Designing a minibinder against an OsmC family protein

The target is an OsmC family protein from Lactobacillaceae, possibly a single domain of it. Its site is formed by two helices and the adjoining loops, where hydrophobic and small side chains lie among charged ones.

Target sequence: MGKYIISSKLRKVGAQVDTKTGIHQFIVDEPIAGHGTDAGPNPVQYLLSAVGSCLAITANDIARKHPEIQIKKFETKTTGETTQYQDGRSAVTKIVVQIHAETNLDEAGHKAFMHSVVKDCTVHETLKHAVPIELQFI

Starting design, a helical minibinder of 82 residues: GPFSAERLRELLQEAERTVSPIIAAAVAVHLISKHLERFDEEVRRHVAEVRRLLREGMDDEEVYRALHRLLRRAVEREARAE

In silico complex, binder last:
Amino acid sequence: MGKYIISSKLRKVGAQVDTKTGIHQFIVDEPIAGHGTDAGPNPVQYLLSAVGSCLAITANDIARKHPEIQIKKFETKTTGETTQYQDGRSAVTKIVVQIHAETNLDEAGHKAFMHSVVKDCTVHETLKHAVPIELQFI
Amino acid sequence: GPFSAERLRELLQEAERTVSPIIAAAVAVHLISKHLERFDEEVRRHVAEVRRLLREGMDDEEVYRALHRLLRRAVEREARAE
Repeated sequence: MGKYIISSKLRKVGAQVDTKTGIHQFIVDEPIAGHGTDAGPNPVQYLLSAVGSCLAITANDIARKHPEIQIKKFETKTTGETTQYQDGRSAVTKIVVQIHAETNLDEAGHKAFMHSVVKDCTVHETLKHAVPIELQFI
Repeated sequence: GPFSAERLRELLQEAERTVSPIIAAAVAVHLISKHLERFDEEVRRHVAEVRRLLREGMDDEEVYRALHRLLRRAVEREARAE
């Protein structure tokens, strides 16, 4: 069981948010067109980054537990589409993840490994019932 | 990891303890395939069966049963090898 804590404090400049977790600190912002200062990724971009990052970390965790598996490459490109509704709400309504992974496993084993990576990915499991996520293995 | 009867037994225990045997099956196929000269035709047939199931995306129970046949035979053969 894991517990994660993060703080977010609005700054006085643009839309900058001073964001901290443990010893780590980063700025969340908006682009200038969105009334920010472009000093960091926006919240949607951070959300999308968690999808690809979690997949990569999950792959690493599996390989760490099974030293016969060697990951030669694990790269993702994650895109998200937002929809603005007539009542003024908006949401990310589609996520596409392009995954380029190479391992030392044969075709059957590599396919099985990738299936397990997706299945074990906490962020994917968290989001998959709230927003369509399309995975493209390239 | 090093190839050994002990490593094969560890993979069998992992498959028995987990909900999904898929990783243990992929590792077992990979490991045994690199050492096929140490095994008989029965082990080779079991490797092909597990590989086929992994490729086809068969359910966990079917993969587990095939993996169990593979590892039980492979452990037996490796333990008798001197």

All structures and binding outcomes here are computed predictions, with no experimental measurement behind them. Each step makes substitutions in the working design, the best binder so far, and is compared with it. Binder residues discussed are numbered 60 or lower, and target residues 62 or higher.

1. Binder Glu14 hydrogen-bonds to and rests against target His66, while Ala26 sits on target Gly109. Does binding rise after Glu14Tyr and Ala26Asn? No, it is predicted to fall. The variant cannot be placed reliably on the target, so its contacts are unknown. Tyrosine may lose the hydrogen bond, or asparagine may crowd the glycine.

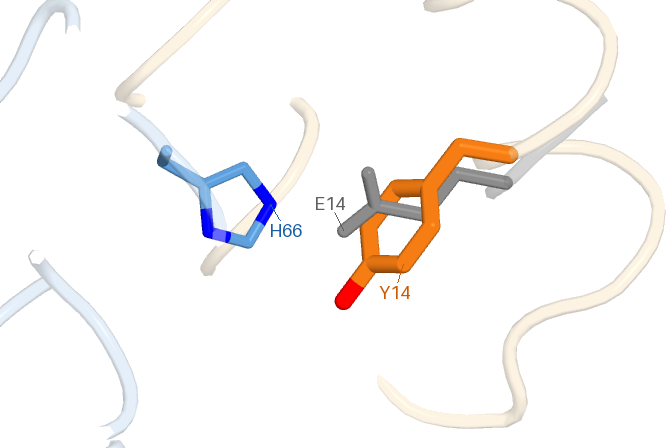
Glu14Tyr, laid onto the earlier design's pose, is shown with the old side chain gray, the new one orange and target His66 blue. In every panel, a dashed line is a polar contact in that particular model; the text follows the consensus of the predictions, so the two can differ.

2. Binder Glu14 hydrogen-bonds to target His66, and Arg51 forms a salt bridge with target Asp106. Do Glu14Gln and Arg51Leu compromise binding? Yes, predicted binding is compromised. No dependable arrangement of the complex emerges. Leucine cannot form a salt bridge, a plausible cost, although either substitution could be responsible.

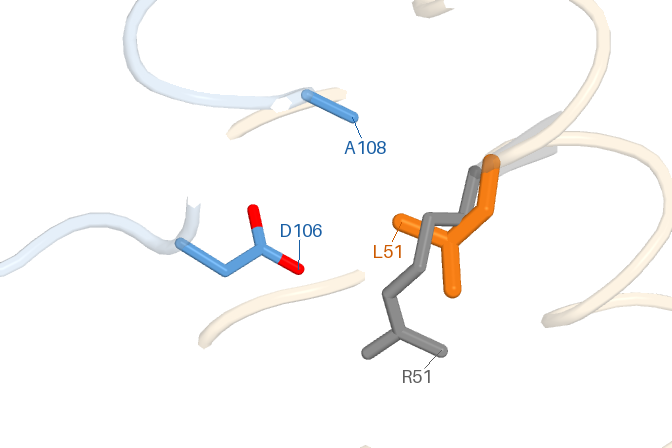
Arg51Leu is shown with target Asp106 and Ala108.

3. Binder Gly1 grazes target Pro67 and Glu68, while Ile23, in helix 2, nestles among target Ile62, His66, Phe113 and Ser116. How do Gly1Ser and Ile23Leu change affinity? They probably lower it, the prediction says. The new contacts are uncertain. Leucine's different branching may fit this patch less well, but its effect is not separated from the serine's.

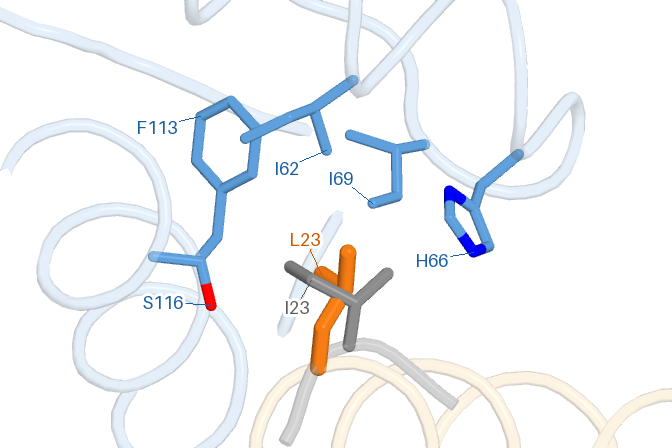
Ile23Leu is shown with target Ile62, His66, Ile69, Phe113 and Ser116.

4. Binder Val19 has no lasting target contact, and Asp60 only just reaches target Lys119. What is the binding outcome of Val19Thr and Asp60Glu? Predicted binding improves, and both enter the working design. Glu60 forms a salt bridge with Lys119, probably thanks to its extra methylene group, and binder Met58 settles against target Lys111, Ala112 and His115. Thr19 makes no steady contact but may help indirectly.

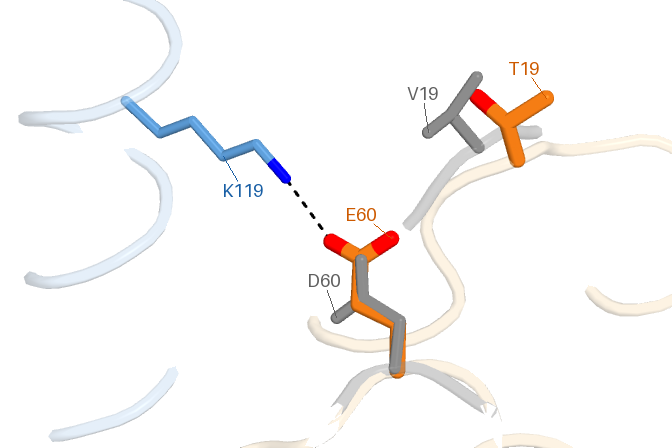
Asp60Glu and Val19Thr are shown with target Lys119.

5. Binder His30 lies against target Asn104 and Leu105, and Glu60 pairs with target Lys119. If His30Asn and Glu60Gln are introduced, is binding predicted to drop? Yes, and sharply. The binder's placement becomes uncertain. Glutamine keeps glutamate's length without its charge, so a lost salt bridge is a likely contributor, with asparagine's share unknown.

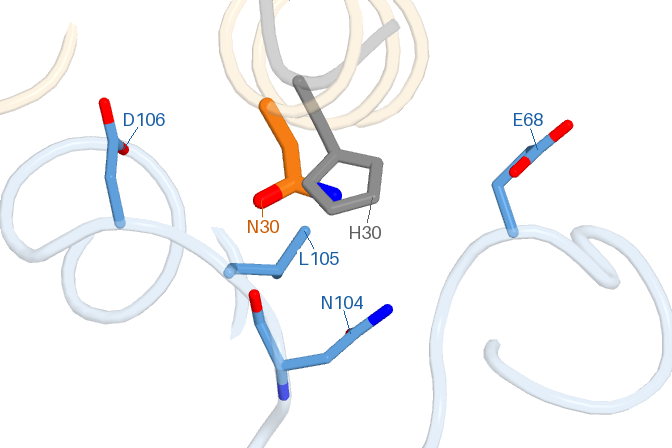
His30Asn is shown with target Glu68, Asn104, Leu105 and Asp106.

6. Binder Ala24, in helix 2, has no steady contact with the target. Would Ala24Leu disrupt binding? No, it enhances predicted binding and is carried forward. Leu24 merely brushes target His66, while binder Glu14 loses its hydrogen bond and packing there. These contacts do not explain the gain.

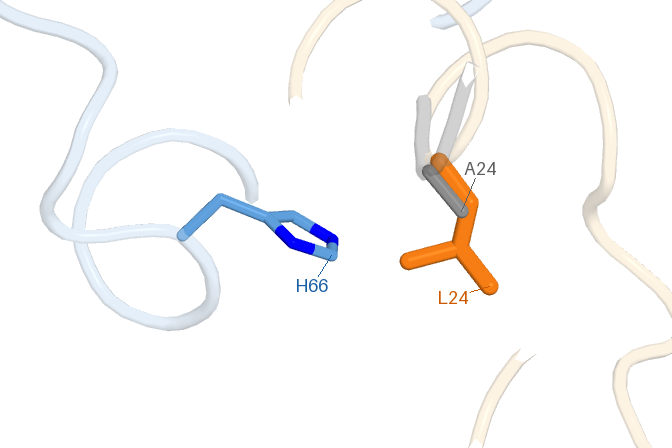
Ala24Leu is shown with target His66.

7. Binder Arg51 pairs with target Asp106 and leans on Ala108, while Glu60 pairs with target Lys119. Does binding rise after Arg51Glu and Glu60Ile? No, it is predicted to fall. Glu51 still meets Ala108 but brings a negative charge close to Asp106, and Ile60 holds no contact. Repulsion and the loss of both salt bridges probably combine.

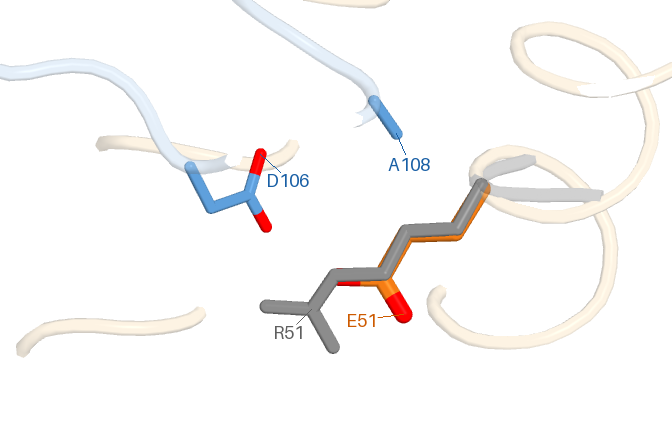
Arg51Glu is shown with target Asp106 and Ala108.

8. Binder Ile22 rests on target Ala112 and His115, and Leu54, in helix 3, covers target Ala108 and Ala112. Do Ile22Leu and Leu54Phe compromise binding? Yes, severely, according to the prediction. Leu22 keeps only His115, and Phe54 adds target Gly109. Binder Ala26 loses that glycine, Ile23 loses target Ile69, and His30 loses target Glu68. The ring may wedge helix 2 away, though Leu22 could also matter.

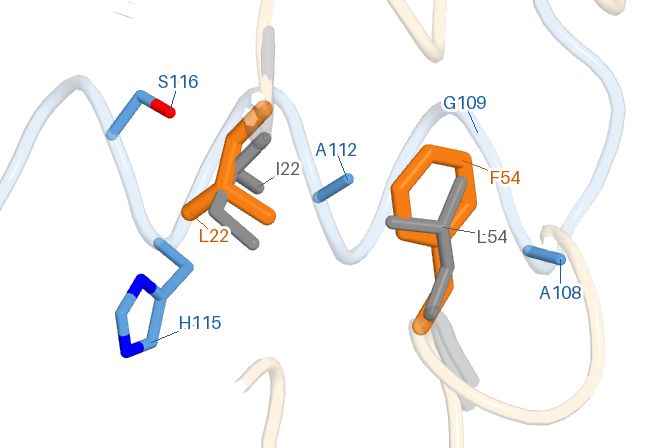
Leu54Phe and Ile22Leu are shown with target Ala108, Gly109, Ala112, His115 and Ser116.

9. Binder Ala5 has no regular target partner, while Met58, in a loop, stretches across target Lys111, Ala112 and His115. How do Ala5Leu and Met58Val change affinity? They are expected to lower it. Neither new residue keeps a steady contact. Valine seems too short to cover the surface that the flexible methionine reaches.

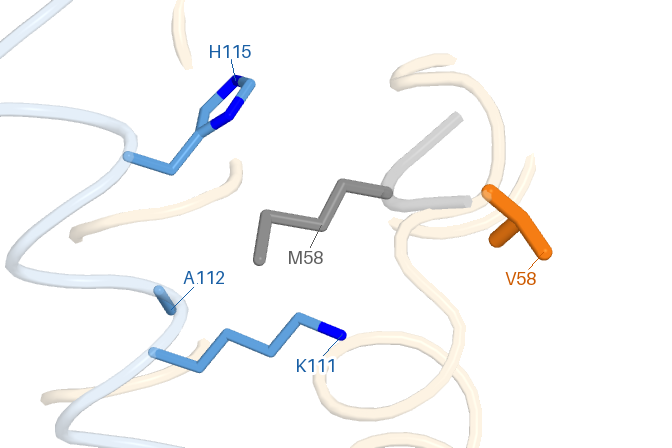
Met58Val is shown with target Lys111, Ala112 and His115.

10. Binder Leu54 covers target Ala108 and Ala112, and Met58 spans target Lys111, Ala112 and His115. What is the outcome of Leu54Glu and Met58Tyr? Predicted binding is greatly impaired. Glu54 retains only Ala112 and Tyr58 only His115, while binder Ile23 loses target Ser116. A charge over nonpolar alanines and a rigid ring replacing a flexible chain may both be poor fits.

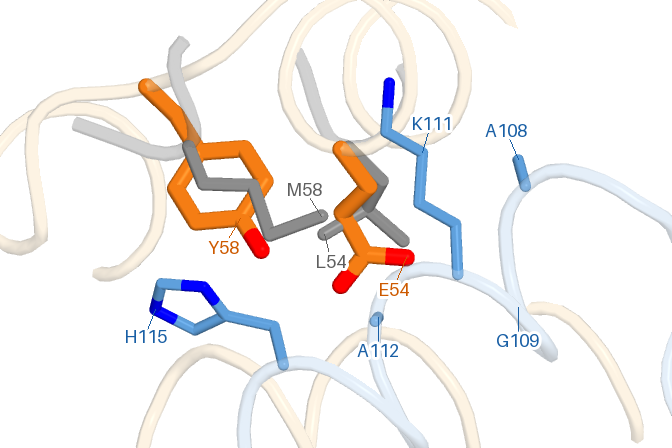
Met58Tyr and Leu54Glu are shown with target Ala108, Gly109, Lys111, Ala112 and His115.

11. Binder Gln13 makes no lasting target contact, while His30 now touches target Glu68, Asn104 and Leu105 and hydrogen-bonds to Asn104. If Gln13Glu and His30Ala are introduced, is binding predicted to drop? No, it is predicted to rise, and both join the working design. Glu13 finds no partner, Ala30 only skims Glu68 and Leu105, and binder Ile23 loses target His66. The contacts leave the gain unexplained, though alanine may stabilise helix 2.

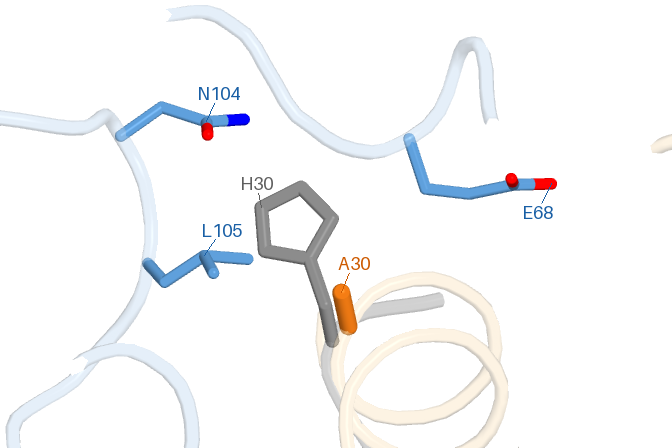
His30Ala is shown with target Glu68, Asn104 and Leu105.

12. Binder Ala26 sits on target Gly109. Would Ala26Leu disrupt binding? Yes, modelled binding weakens. Leu26 reaches target Ile69, Leu105, Ala112 and Phe113, and binder Arg7 and Ile23 gain contact with target His66. However, Ile22 loses target His115 and Ile23 loses Phe113. Glycine lets a helix approach closely, and the larger leucine probably makes its contacts by displacing its neighbours.

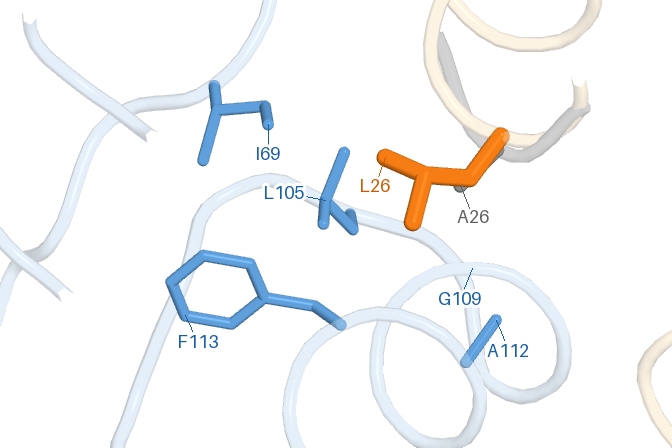
Ala26Leu is shown with target Ile69, Leu105, Gly109, Ala112 and Phe113.

13. Binder Val27 fits against target His66, Glu68 and Ile69, and Ala30 skims target Glu68 and Leu105. Does binding rise after Val27Leu and Ala30Met? No, it is predicted to fall steeply. Leu27 loses Glu68, while Met30 presses on Glu68 and Leu105. Despite new contacts elsewhere, binder Ile23 leaves target Ile62, Ala26 leaves target Gly109, and Arg51 loses its salt bridge. The combined bulk may shift the binder across the site.

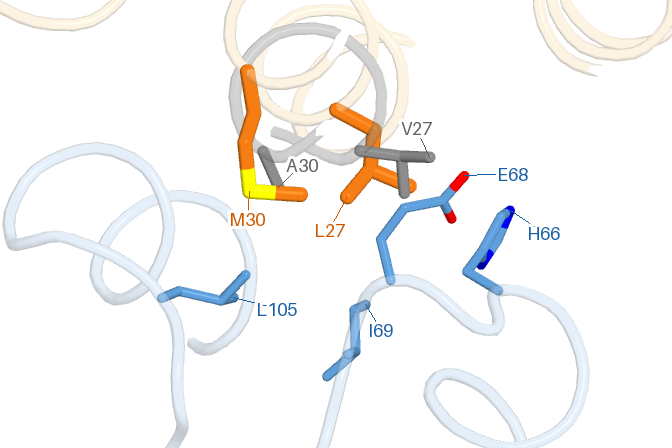
Val27Leu and Ala30Met are shown with target His66, Glu68, Ile69 and Leu105.

14. Binder Thr19 lightly touches target Lys119, as Ala30 does target Glu68 and Leu105. Do Thr19Asp and Ala30Lys compromise binding? No, predicted binding stays about the same, and neither is kept. Asp19 still only grazes Lys119. Lys30 lies along target Glu68, Asn104 and Leu105 and hydrogen-bonds to the Asn104 backbone. The cost of immobilising lysine may offset those contacts.

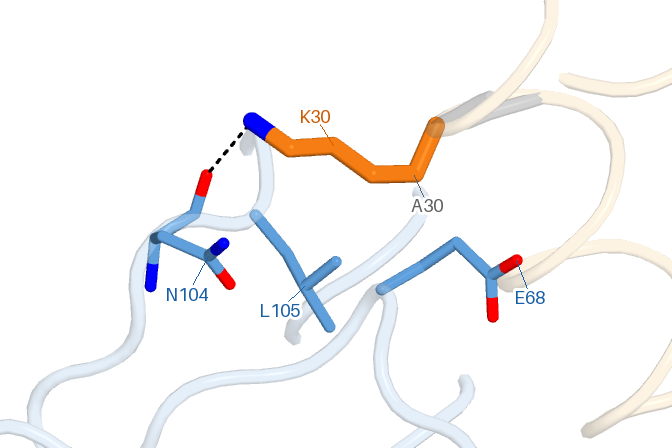
Ala30Lys is shown with target Glu68, Asn104 and Leu105.

15. Binder Ile23 now nestles among target Ile62, Ile69, Phe113 and Ser116. How does Ile23Pro change affinity? It is predicted to lower it. Pro23 keeps only Ser116. Its compact ring probably cannot reach the hydrophobic cluster, and its lack of a backbone amide hydrogen may also unsettle the helix.

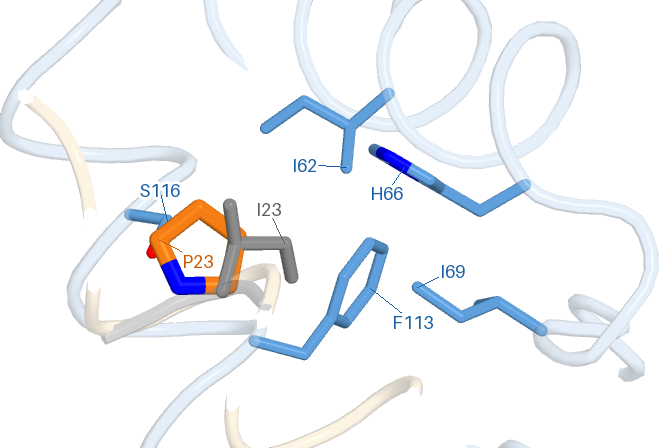
Ile23Pro is shown with target Ile62, His66, Ile69, Phe113 and Ser116.

16. Binder Ile22 rests on target Ala112 and His115, and Leu54 on target Ala108 and Ala112. What is the outcome of Ile22Leu and Leu54Ala? Computed binding is much impaired. Leu22 keeps both partners, but Ala54 scarcely reaches Ala108, and binder Met58 loses target Lys111, Ala112 and His115. This suggests that Leu54 also supports the methionine, although a cost from Leu22 cannot be excluded.

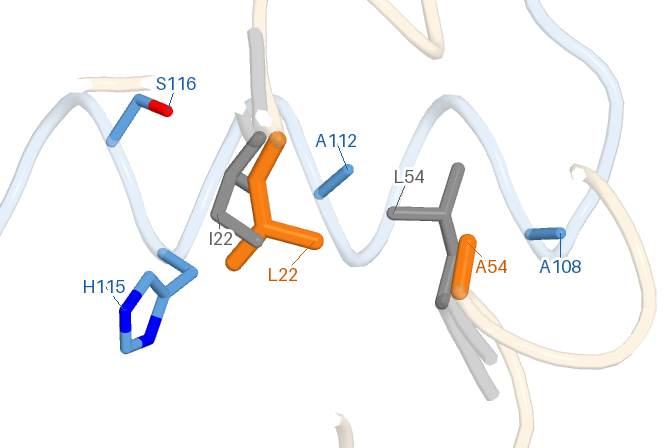
Ile22Leu and Leu54Ala are shown with target Ala108, Ala112, His115 and Ser116.

17. Binder Ile23 contacts target Ile62, Ile69, Phe113 and Ser116. If Ile23Gln is introduced, is binding predicted to drop? Yes, it is. Gln23 touches Ile62 and hydrogen-bonds to target His66, Ser116 and Asp120, and binder Arg7 also bonds to His66, but Ile69 and Phe113 are lost as partners. The new hydrogen bonds, which largely replace bonds to water, probably cannot repay the lost hydrophobic burial.

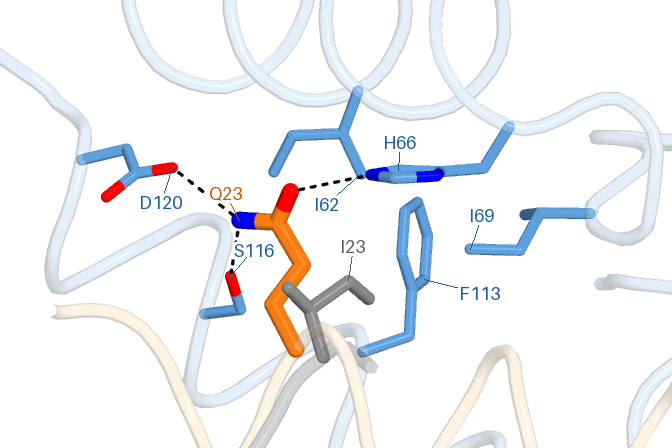
Ile23Gln is shown with target Ile62, His66, Ile69, Phe113, Ser116 and Asp120.

18. Binder Lys34, in helix 2, has no persistent target contact. Would Lys34Glu disrupt binding? No, predicted binding looks undisturbed, and the working design keeps lysine. Glu34 also lacks a partner, which is probably why reversing the charge matters little.

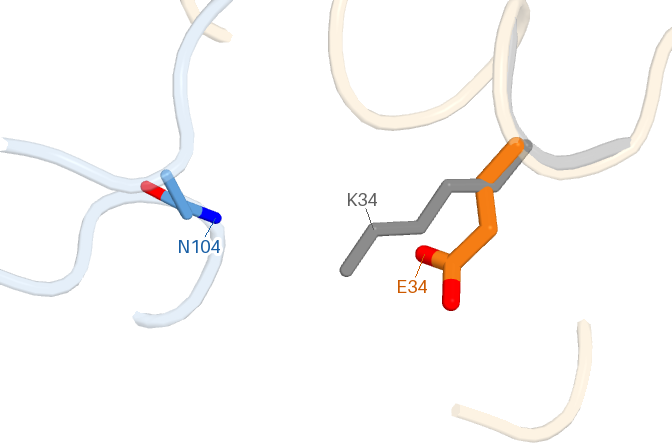
Lys34Glu is shown with target Asn104.

19. Binder Leu54 covers target Ala108 and Ala112. Does binding rise after Leu54Val? No, it is predicted to stay roughly flat, and leucine remains. Val54 reaches both alanines, although binder Met58 loses Ala112. A somewhat smaller branched hydrophobic side chain appears sufficient.

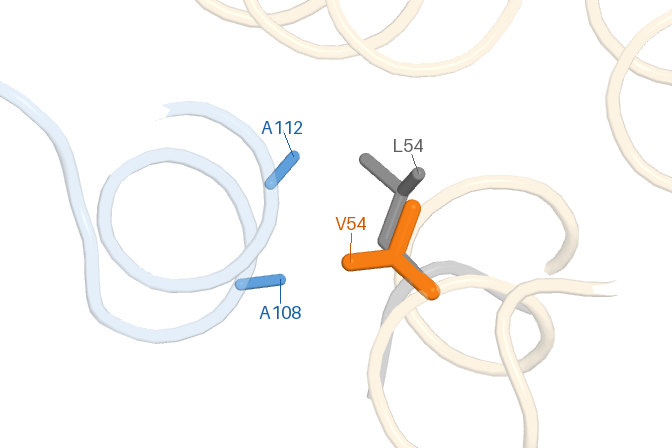
Leu54Val is shown with target Ala108 and Ala112.

The best design overall comes from step 11 and carries Gln13Glu, Val19Thr, Ala24Leu, His30Ala and Asp60Glu. Its predicted binding is far better than the starting design's, and its interface is modelled with confidence.

Final design: GPFSAERLRELLEEAERTTSPIILAAVAVALISKHLERFDEEVRRHVAEVRRLLREGMDEEEVYRALHRLLRRAVEREARAE

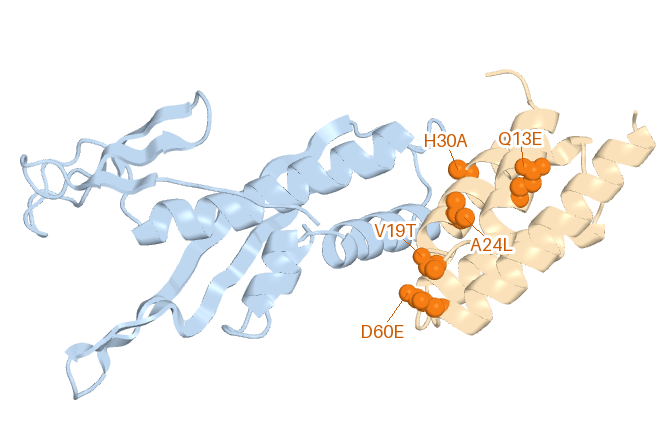
The whole final complex is shown with the target pale blue, the binder pale orange and the side chains that differ from the start as orange spheres.

For this target, the predictions favour a closely fitted hydrophobic centre. On binder helix 2, Ile23 meets target Ile62, Ile69 and Phe113, and outperforms proline and glutamine. Small Ala26 suits target Gly109 better than leucine does. Ile22 and Val27 flank them and are best retained, although neither is changed alone. Binder position 54 calls for a medium aliphatic side chain, leucine or valine, over target Ala108 and Ala112, with long, flexible Met58 alongside.

Around that centre, the predictions favour complementary charges: binder Arg51 with target Asp106, and Glu60 with target Lys119. Binder Arg7 also pairs with target Glu68, but is never varied. Leucine is preferred to alanine at binder position 24, while position 30 can do with little contact and position 34 accepts either charge.

The predictions argue against crowding the centre, shortening its side chains until they lose contact, replacing them with polar ones, or removing the salt bridges. Extra contacts do not improve predicted binding here when they come at the expense of the central fit.